User: The target is a CASTOR ACT domain-containing protein from Chytriomycetaceae.

Target sequence: MSTNTLTLSLLSDTYTIAKWKPAAIVSLWPLLLPLTEPKTPKSFFSLSVTHEEASLVVPHQIVANLQSQLELKTKDFPLSTEEGYAAFMVHGPLDFALVGILAQLTTALAKESISVFAVSTFNTDYILVKKDKAQAAIDAWKTHSNSFAVNIIQ

Starting minibinder: MEILLGDYLIVITRGNLEDFPDLAELIEYIRRKFREYAKKHPDFDPFSFSVTADDPNELAMFMILKKKPQ

Here is the predicted structure of the unmutated complex.
């Protein structure tokens, strides 16, 4: 009998959400490209652009490195940052509906009043919670997920 | 892929890093695609775009259009 198991991996990097004026994003593009190289540990990024702002979700080291480089040449710092996110990568089963799974995972967190941010790549979803809530998130998933066995790889 | 979600039309497409060696190439591609989808869906205006990636050959590109005010 097949058992539906949903596996999540806790990524080793801490993530930061940062916002810049849209024009500043030009200087960031070369720093993002290495994140897409195959390597261990796994990493991802998200860049979203509107006419009001550019927002970036990245490993914290990317923002720290950029800030250090910019302090040497300019003071073009981000408009705001929100640091200290743990990221969980969802290991999807084949032919699995991502919307239904993400909804179940985020509903479990909401039942424990845990704030969540989610990022989708072509390959999977990443679920971000404040690092001090990471264990509570794991506990919530194990408590409130009735449709799947939830397995967490740390 | 096209998804209609409330007042938003979300277009999801796949890209390769080598097609976008700099931001200008990415922006021109996005502008061209926004023109194509705006013609196809005249009730919608270009709104925003997002690029996410965890693989150099699999950029997920999200182009979002918003329904025009009534």
């Amino acid at each position: 009998m097949s058992t539906n198991t949903l596996t999540l991996s806790l990524l080793s990097d801490t993530y930061t959400i940062a916002k810049w004026k849209p024009a500043a994003i030009v200087s960031l593009w070369p720093l993002l490209l290495p994140l897409t190289e195959p390597k261990t540990p796994k990493s991802f990024f998200s860049l979203s652009v509107t006419h009001e702002e550019a927002s970036l979700v990245v490993p914290h080291q990317i923002v720290a490195n950029l800030q250090s480089q910019l302090e040497l040449k300019t003071k073009d710092f981000p408009l705001s940052t929100e640091e200290g996110y743990a990221a969980f990568m969802v290991h999807g089963p084949l032919d699995f509906a991502l919307v239904g799974i993400l909804a179940q995972l985020t509903t479990a967190l909401a039942k424990e009043s845990i704030s969540v941010f989610a990022v989708s790549t072509f390959n999977t979803d990443y679920i971000l919670v404040k690092k001090d809530k990471a264990q509570a998130a794991i506990d919530a998933w194990k408590t409130h997920s009735n449709s799947f066995a939830v397995n967490i790889i740390q | 892929m096209e998804i209609l979600l409330g007042d938003y039309l979300i277009v999801i497409t796949r890209g390769n890093l080598e097609d976008f060696p700099d931001l200008a190439e990415l922006i021109e591609y996005i502008r061209r695609k926004f023109r194509e989808y705006a013609k196809k869906h005249p009730d919608f205006d270009p709104f925003s775009f997002s690029v996410t990636a965890d693989d150099p050959n699999e950029l997920a590109m999200f182009m979002i259009l918003k329904k025009k005010p009534q």

All structures and outcomes here are computed by comparing predicted interfaces, not measured.

Take L23A/D54E. Binder L23 rests on target I25 and V26, while binder D54 contacts target K42, F44, T121, N123 and Y126. Does the pair compromise predicted binding?

Expert: No, it's a predicted improvement, and becomes the current lead. A23 touches only target V26. E54 gives up target F44 and N123 but keeps the salt bridge to K42 and hydrogen bonds to T121 and Y126. A longer acid evidently fits this polar site, though either mutation could explain the gain.

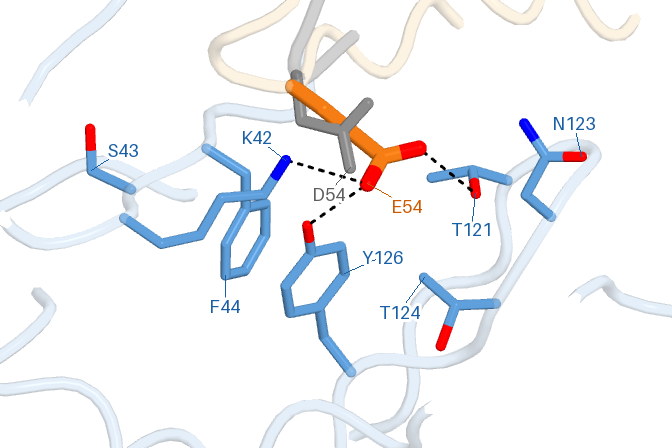
D54E near target K42, T121 and Y126, with the old side chain gray, the new one orange and target residues blue. Dashes in these pictures mark polar contacts in a single prediction; the text counts only contacts that most of the models share.

User: Binder A53 lies against target F45, and their backbones hydrogen-bond. Can the A53V variant out-bind the current lead?

Expert: Yes, it is predicted to, and it is carried forward. V53 keeps both interactions and also reaches target T36. Valine suits a strand and probably fills space that alanine leaves empty.

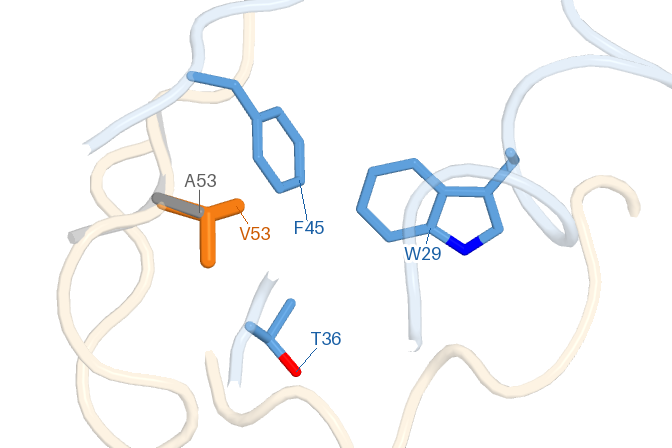
A53V with target T36 and F45.

User: Suppose I12V/S48L/E58K were introduced. Binder I12 touches target F122, binder S48 touches target T50, and binder E58 now hydrogen-bonds to target N123. What would happen?

Expert: Binding would probably weaken. V12 and L48 keep their partners, but K58 finds no stable contact. The lost hydrogen bond is a plausible cause, though not an isolated one.

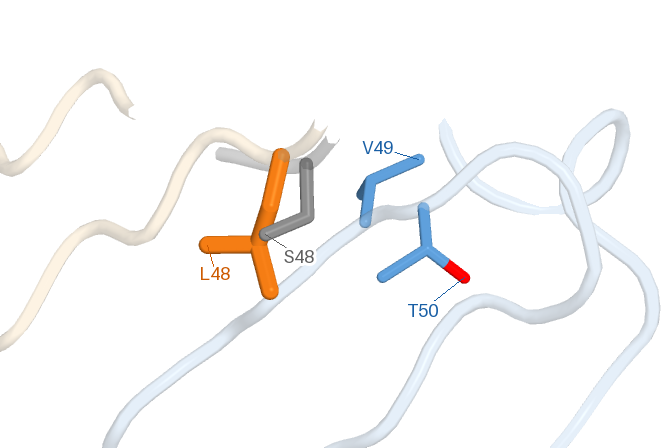
S48L with target V49 and T50.

User: Binder V51 sits against target W29 and pairs backbones with target L47. Which way does V51I move binding?

Expert: Downward, in the prediction. I51 keeps both contacts and adds a backbone hydrogen bond to target S46, but binder A60 loses target F122. The extra bulk may shift the binder's sheet.

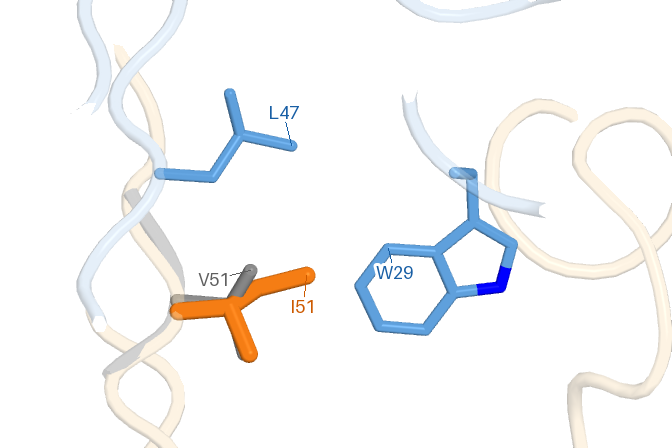
V51I with target W29 and L47.

User: In the binder, P21 grazes target L33, and A60 rests on target T121 and F122. Does P21K/A60S compromise binding?

Expert: Yes, it is predicted to. K21 still only skims target L33, while S60 trades packing on target F122 for a hydrogen bond to its backbone. Losing proline might loosen the binder's loop, but the contacts don't settle the cause.

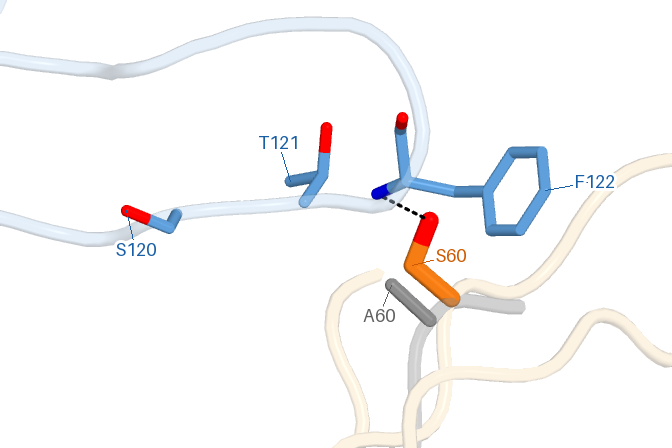
A60S with target T121 and F122.

User: Binder L17 nestles among target W29, L33 and T36. Can L17F out-bind the current lead?

Expert: No, it falls short in the model. F17 retains only target T36. A rigid ring apparently fits poorly between W29 and L33.

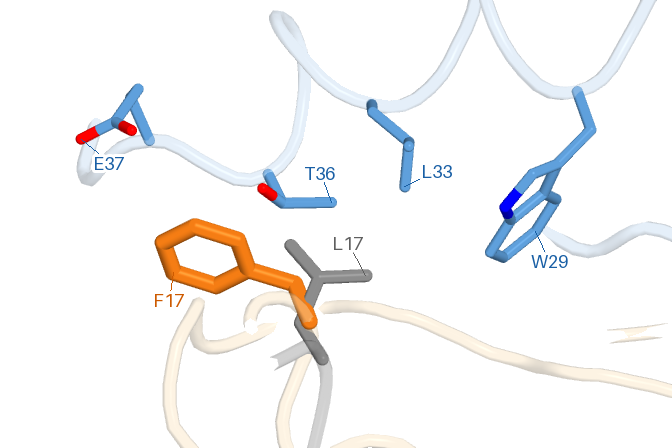
L17F with target W29, L33 and T36.

User: Binder F20 leans on target W29 and hydrogen-bonds to it through the backbone, while binder S50 touches target S48. What would F20I/S50N do?

Expert: Binding would probably weaken sharply. No reliable bound structure emerges, so there are no new contacts to read. Removing the ring beside target W29 could be responsible, as could placing asparagine, a poor strand former, in the pairing strand.

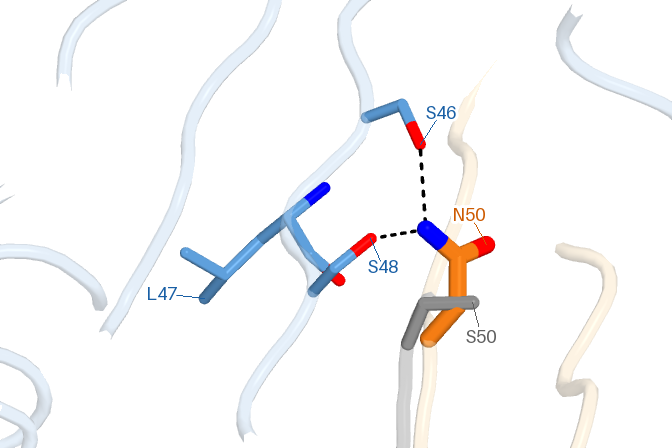
S50N with target S46, L47 and S48.

User: Binder A23, in the helix, touches target V26. In which direction does A23P take binding?

Expert: Steeply downward, as modelled, even though P23 touches target W29 and P30 as well as V26. Proline lacks a backbone NH and may distort this end of the binder's helix. More contacts need not mean a better fit.

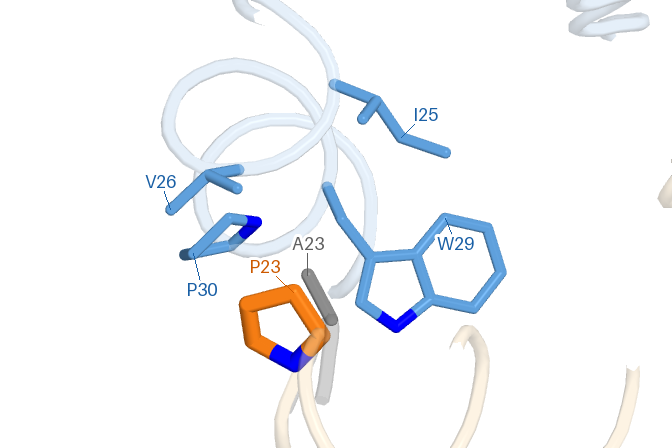
A23P with target V26, W29 and P30.

User: Back at binder F20, with its packing and backbone hydrogen bond to target W29, does F20W compromise binding?

Expert: Yes, predicted binding drops. W20 keeps both interactions, so the contacts offer no explanation. The larger ring may simply be harder to accommodate.

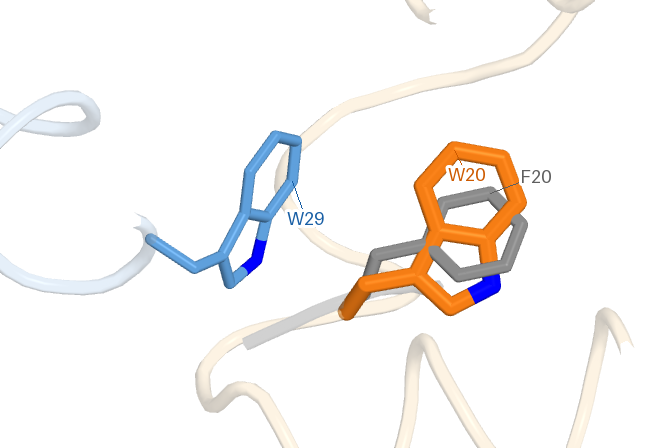
F20W with target W29.

User: Consider L17I/A60S. Binder L17 touches target W29, L33 and T36, and binder A60 touches target T121 and F122. Can this variant out-bind the current lead?

Expert: Yes, by prediction it can, and it takes over as lead. Unlike phenylalanine, I17 keeps all three partners, and S60 again hydrogen-bonds to the backbone of target F122. Since A60S lost alongside P21K, its companion seems to matter, but neither mutation here appears alone.

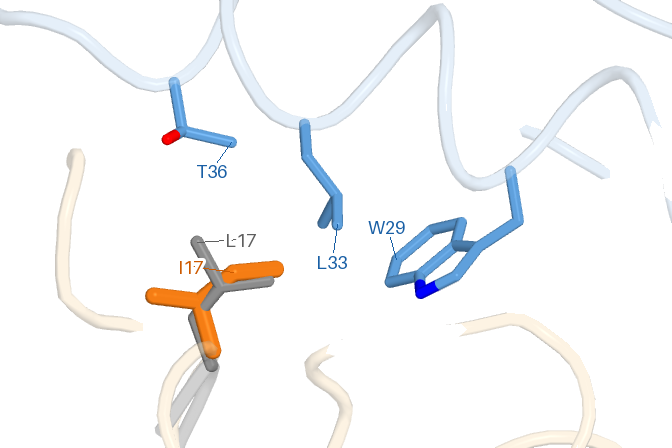
L17I with target W29, L33 and T36.

User: Suppose A23L/F62L were introduced, where binder A23 touches target V26 and binder F62 covers target S120 and T121. What happens to binding?

Expert: It would likely weaken. L23 adds target I25 and W29, but binder I17 and F20 both lose W29, and L62 loses target T121. Leucine at 23 may push its neighbors off the tryptophan, although the smaller residue at 62 could also be costly.

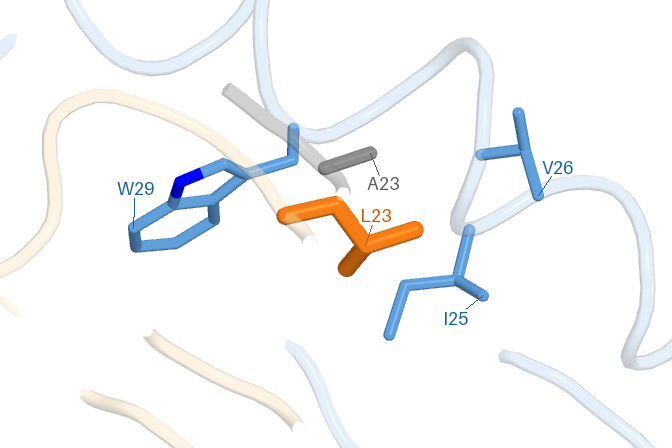
A23L with target I25, V26 and W29.

User: Which way does P21T/F49V/E58A move binding? Binder P21 skims target L33, binder F49 pairs backbones with target V49, and binder E58 hydrogen-bonds to target N123.

Expert: Far downward, in the model. T21 remains marginal and the backbone pairing at 49 survives, but A58 loses target N123 and binder F62 loses target T121. Both variants replacing E58 fare worse, as do both replacing P21, though always with other mutations present.

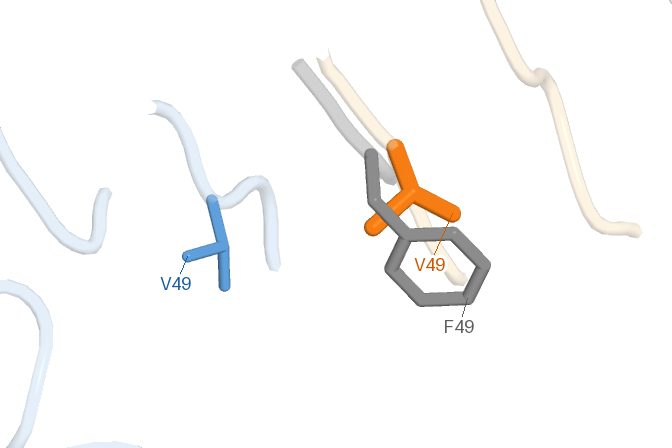
F49V opposite target V49.

User: Binder I27 brushes target I25 and V26, and binder F62 lies on target S120 and T121. Does I27V/F62P compromise binding?

Expert: Yes, severely: the prediction gives no dependable complex. Proline is the likelier cause, since it removes the ring and disrupts a strand's hydrogen bonding, but I27V cannot be excluded.

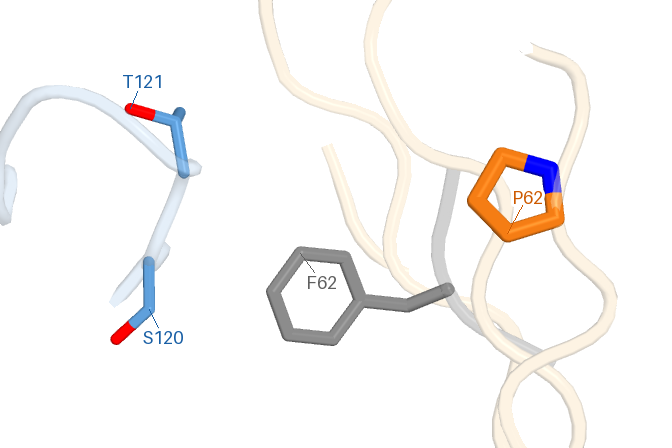
F62P, overlaid on the earlier design's pose, with target S120 and T121.

User: Binder R14 lies against target F122. Binder T52 hydrogen-bonds to target S46 and sits against target V119 and T121. Can R14Y/T52D out-bind the current lead?

Expert: No, it is predicted to fall far short, with no convincing placement on the target. Aspartate would probably bury a charge where threonine offers both a hydroxyl and a methyl group. Tyrosine at 14 may contribute too.

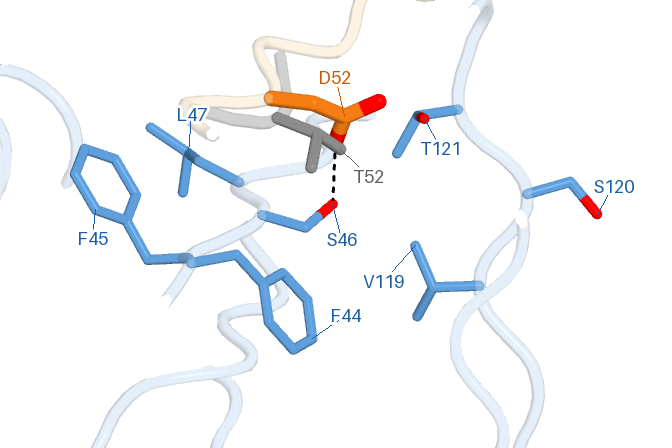
T52D with target S46, V119 and T121.

User: Suppose V51I were introduced into the current lead, which now carries L17I/A60S. Binder V51 still touches target W29 and pairs with target L47. What would happen?

Expert: Binding would likely improve, and this becomes the lead. I51 keeps the same partners, and this time no contact is lost elsewhere. Perhaps I17, which shares target W29, or S60 accommodates the extra carbon. The contacts leave the reversal largely unexplained, so the benefit may depend on context.

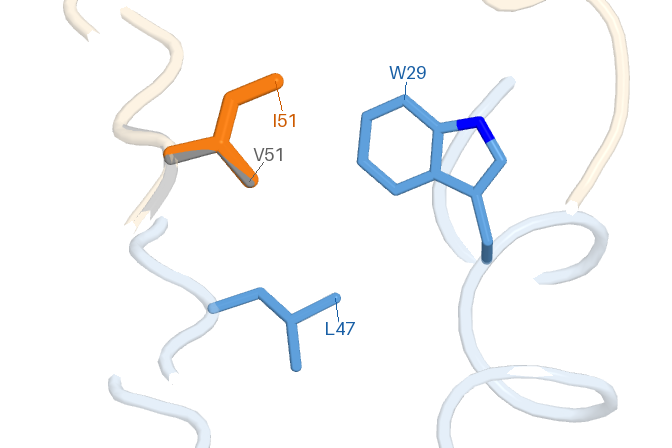
V51I with target W29 and L47.

User: Binder V11 and D55 have no consistent target contact, and binder S50 touches target S48. Which way does V11G/S50T/D55I move binding?

Expert: Upward, as computed, so it is the new lead. G11 makes no stable contact, while binder T50 adds a hydrogen bond to target S48. I55 settles against target L35, T36, S43, F44 and F45, and pairs backbones with S43. That largely greasy patch should suit isoleucine better than aspartate, though the three mutations share the credit.

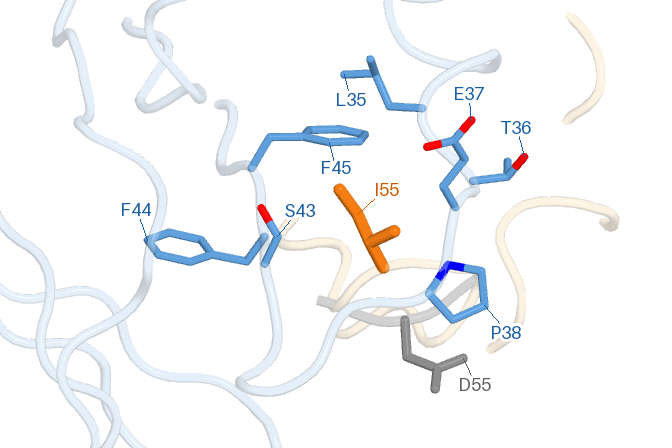
D55I, with the old binder overlaid on the new pose, among target L35, T36, S43, F44 and F45.

User: Binder F20 still packs against and hydrogen-bonds to target W29, which binder D22 only brushes. Does F20L/D22E compromise binding?

Expert: Yes, predicted binding falls heavily, and no trustworthy arrangement is found. This echoes the F20I variant and suggests that target W29 favors an aromatic neighbor, although both variants carry a second mutation.

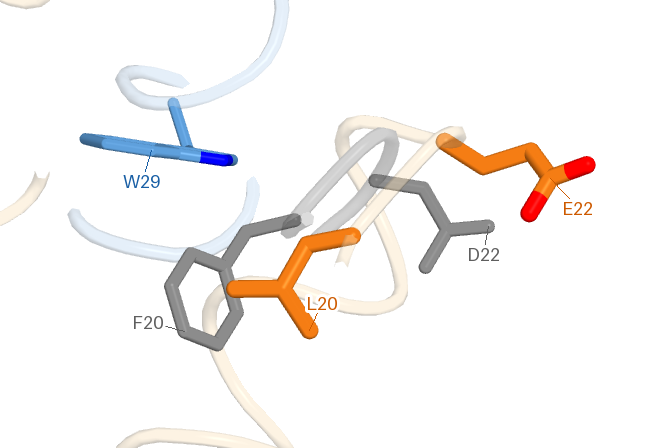
F20L/D22E, overlaid on the earlier design's pose, with target W29.

User: Neither A38 nor N57 of the binder steadily touches the target. Can A38G/N57D out-bind the current lead?

Expert: No, it falls far short in the prediction, again without a credible complex. Direct contacts don't account for this. Glycine may destabilize the binder's helix, or the new charge may disturb the turn into its last strand.

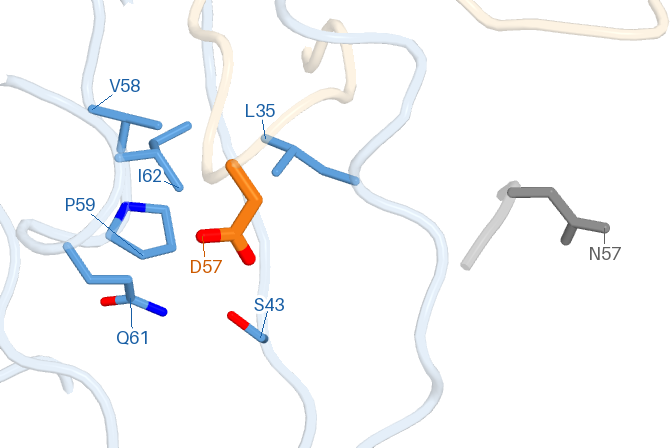
N57D, overlaid on the earlier design's pose, with target L35, S43 and Q61.

User: Which design comes out best, and what does this target want?

Expert: The best carries V11G/L17I/L23A/S50T/V51I/A53V/D54E/D55I/A60S. Its modelled interface is confident, and it is predicted to bind far better than the start.

Final sequence: MEILLGDYLIGITRGNIEDFPDAAELIEYIRRKFREYAKKHPDFDPFSFTITVEIPNELSMFMILKKKPQ

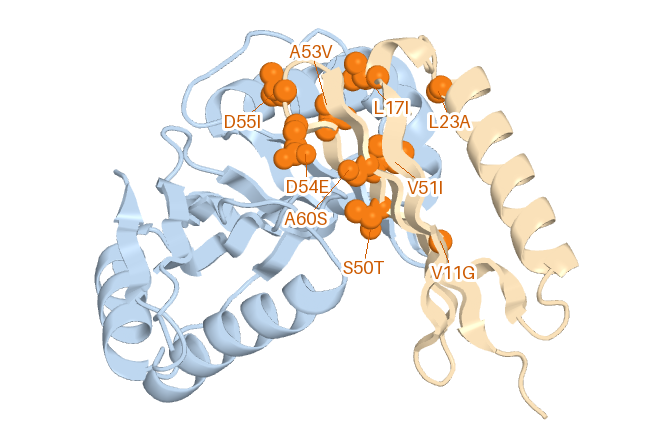
The final complex, with the target pale blue, the binder pale orange and side chains that differ from the start as orange spheres.

The predictions favor a binder strand that pairs with the target's, through binder 49, 51, 53 and 55 opposite target V49, L47, F45 and S43. Those positions suit hydrophobic side chains: phenylalanine at 49, valine at 53, and isoleucine at 55 and, depending on context, 51. Between them, threonines at 50 and 52 hydrogen-bond to target S48 and S46, and glutamate at 54 meets target K42, T121, N123 and Y126.

Around target W29 and L33, the favored binder residues are a branched aliphatic at 17 and phenylalanine at 20, with a small alanine at 23 facing target V26. On the other flank, binder I12, R14, E58, S60 and F62 cover target S120 to N123.

The predictions argue against a ring at binder 17, tryptophan at 20 and proline at 23. Less certainly, since these come in combination, they disfavor aliphatics at 20, charge at 52, replacing P21, E58 or F62, and changes that may unsettle the binder's own fold.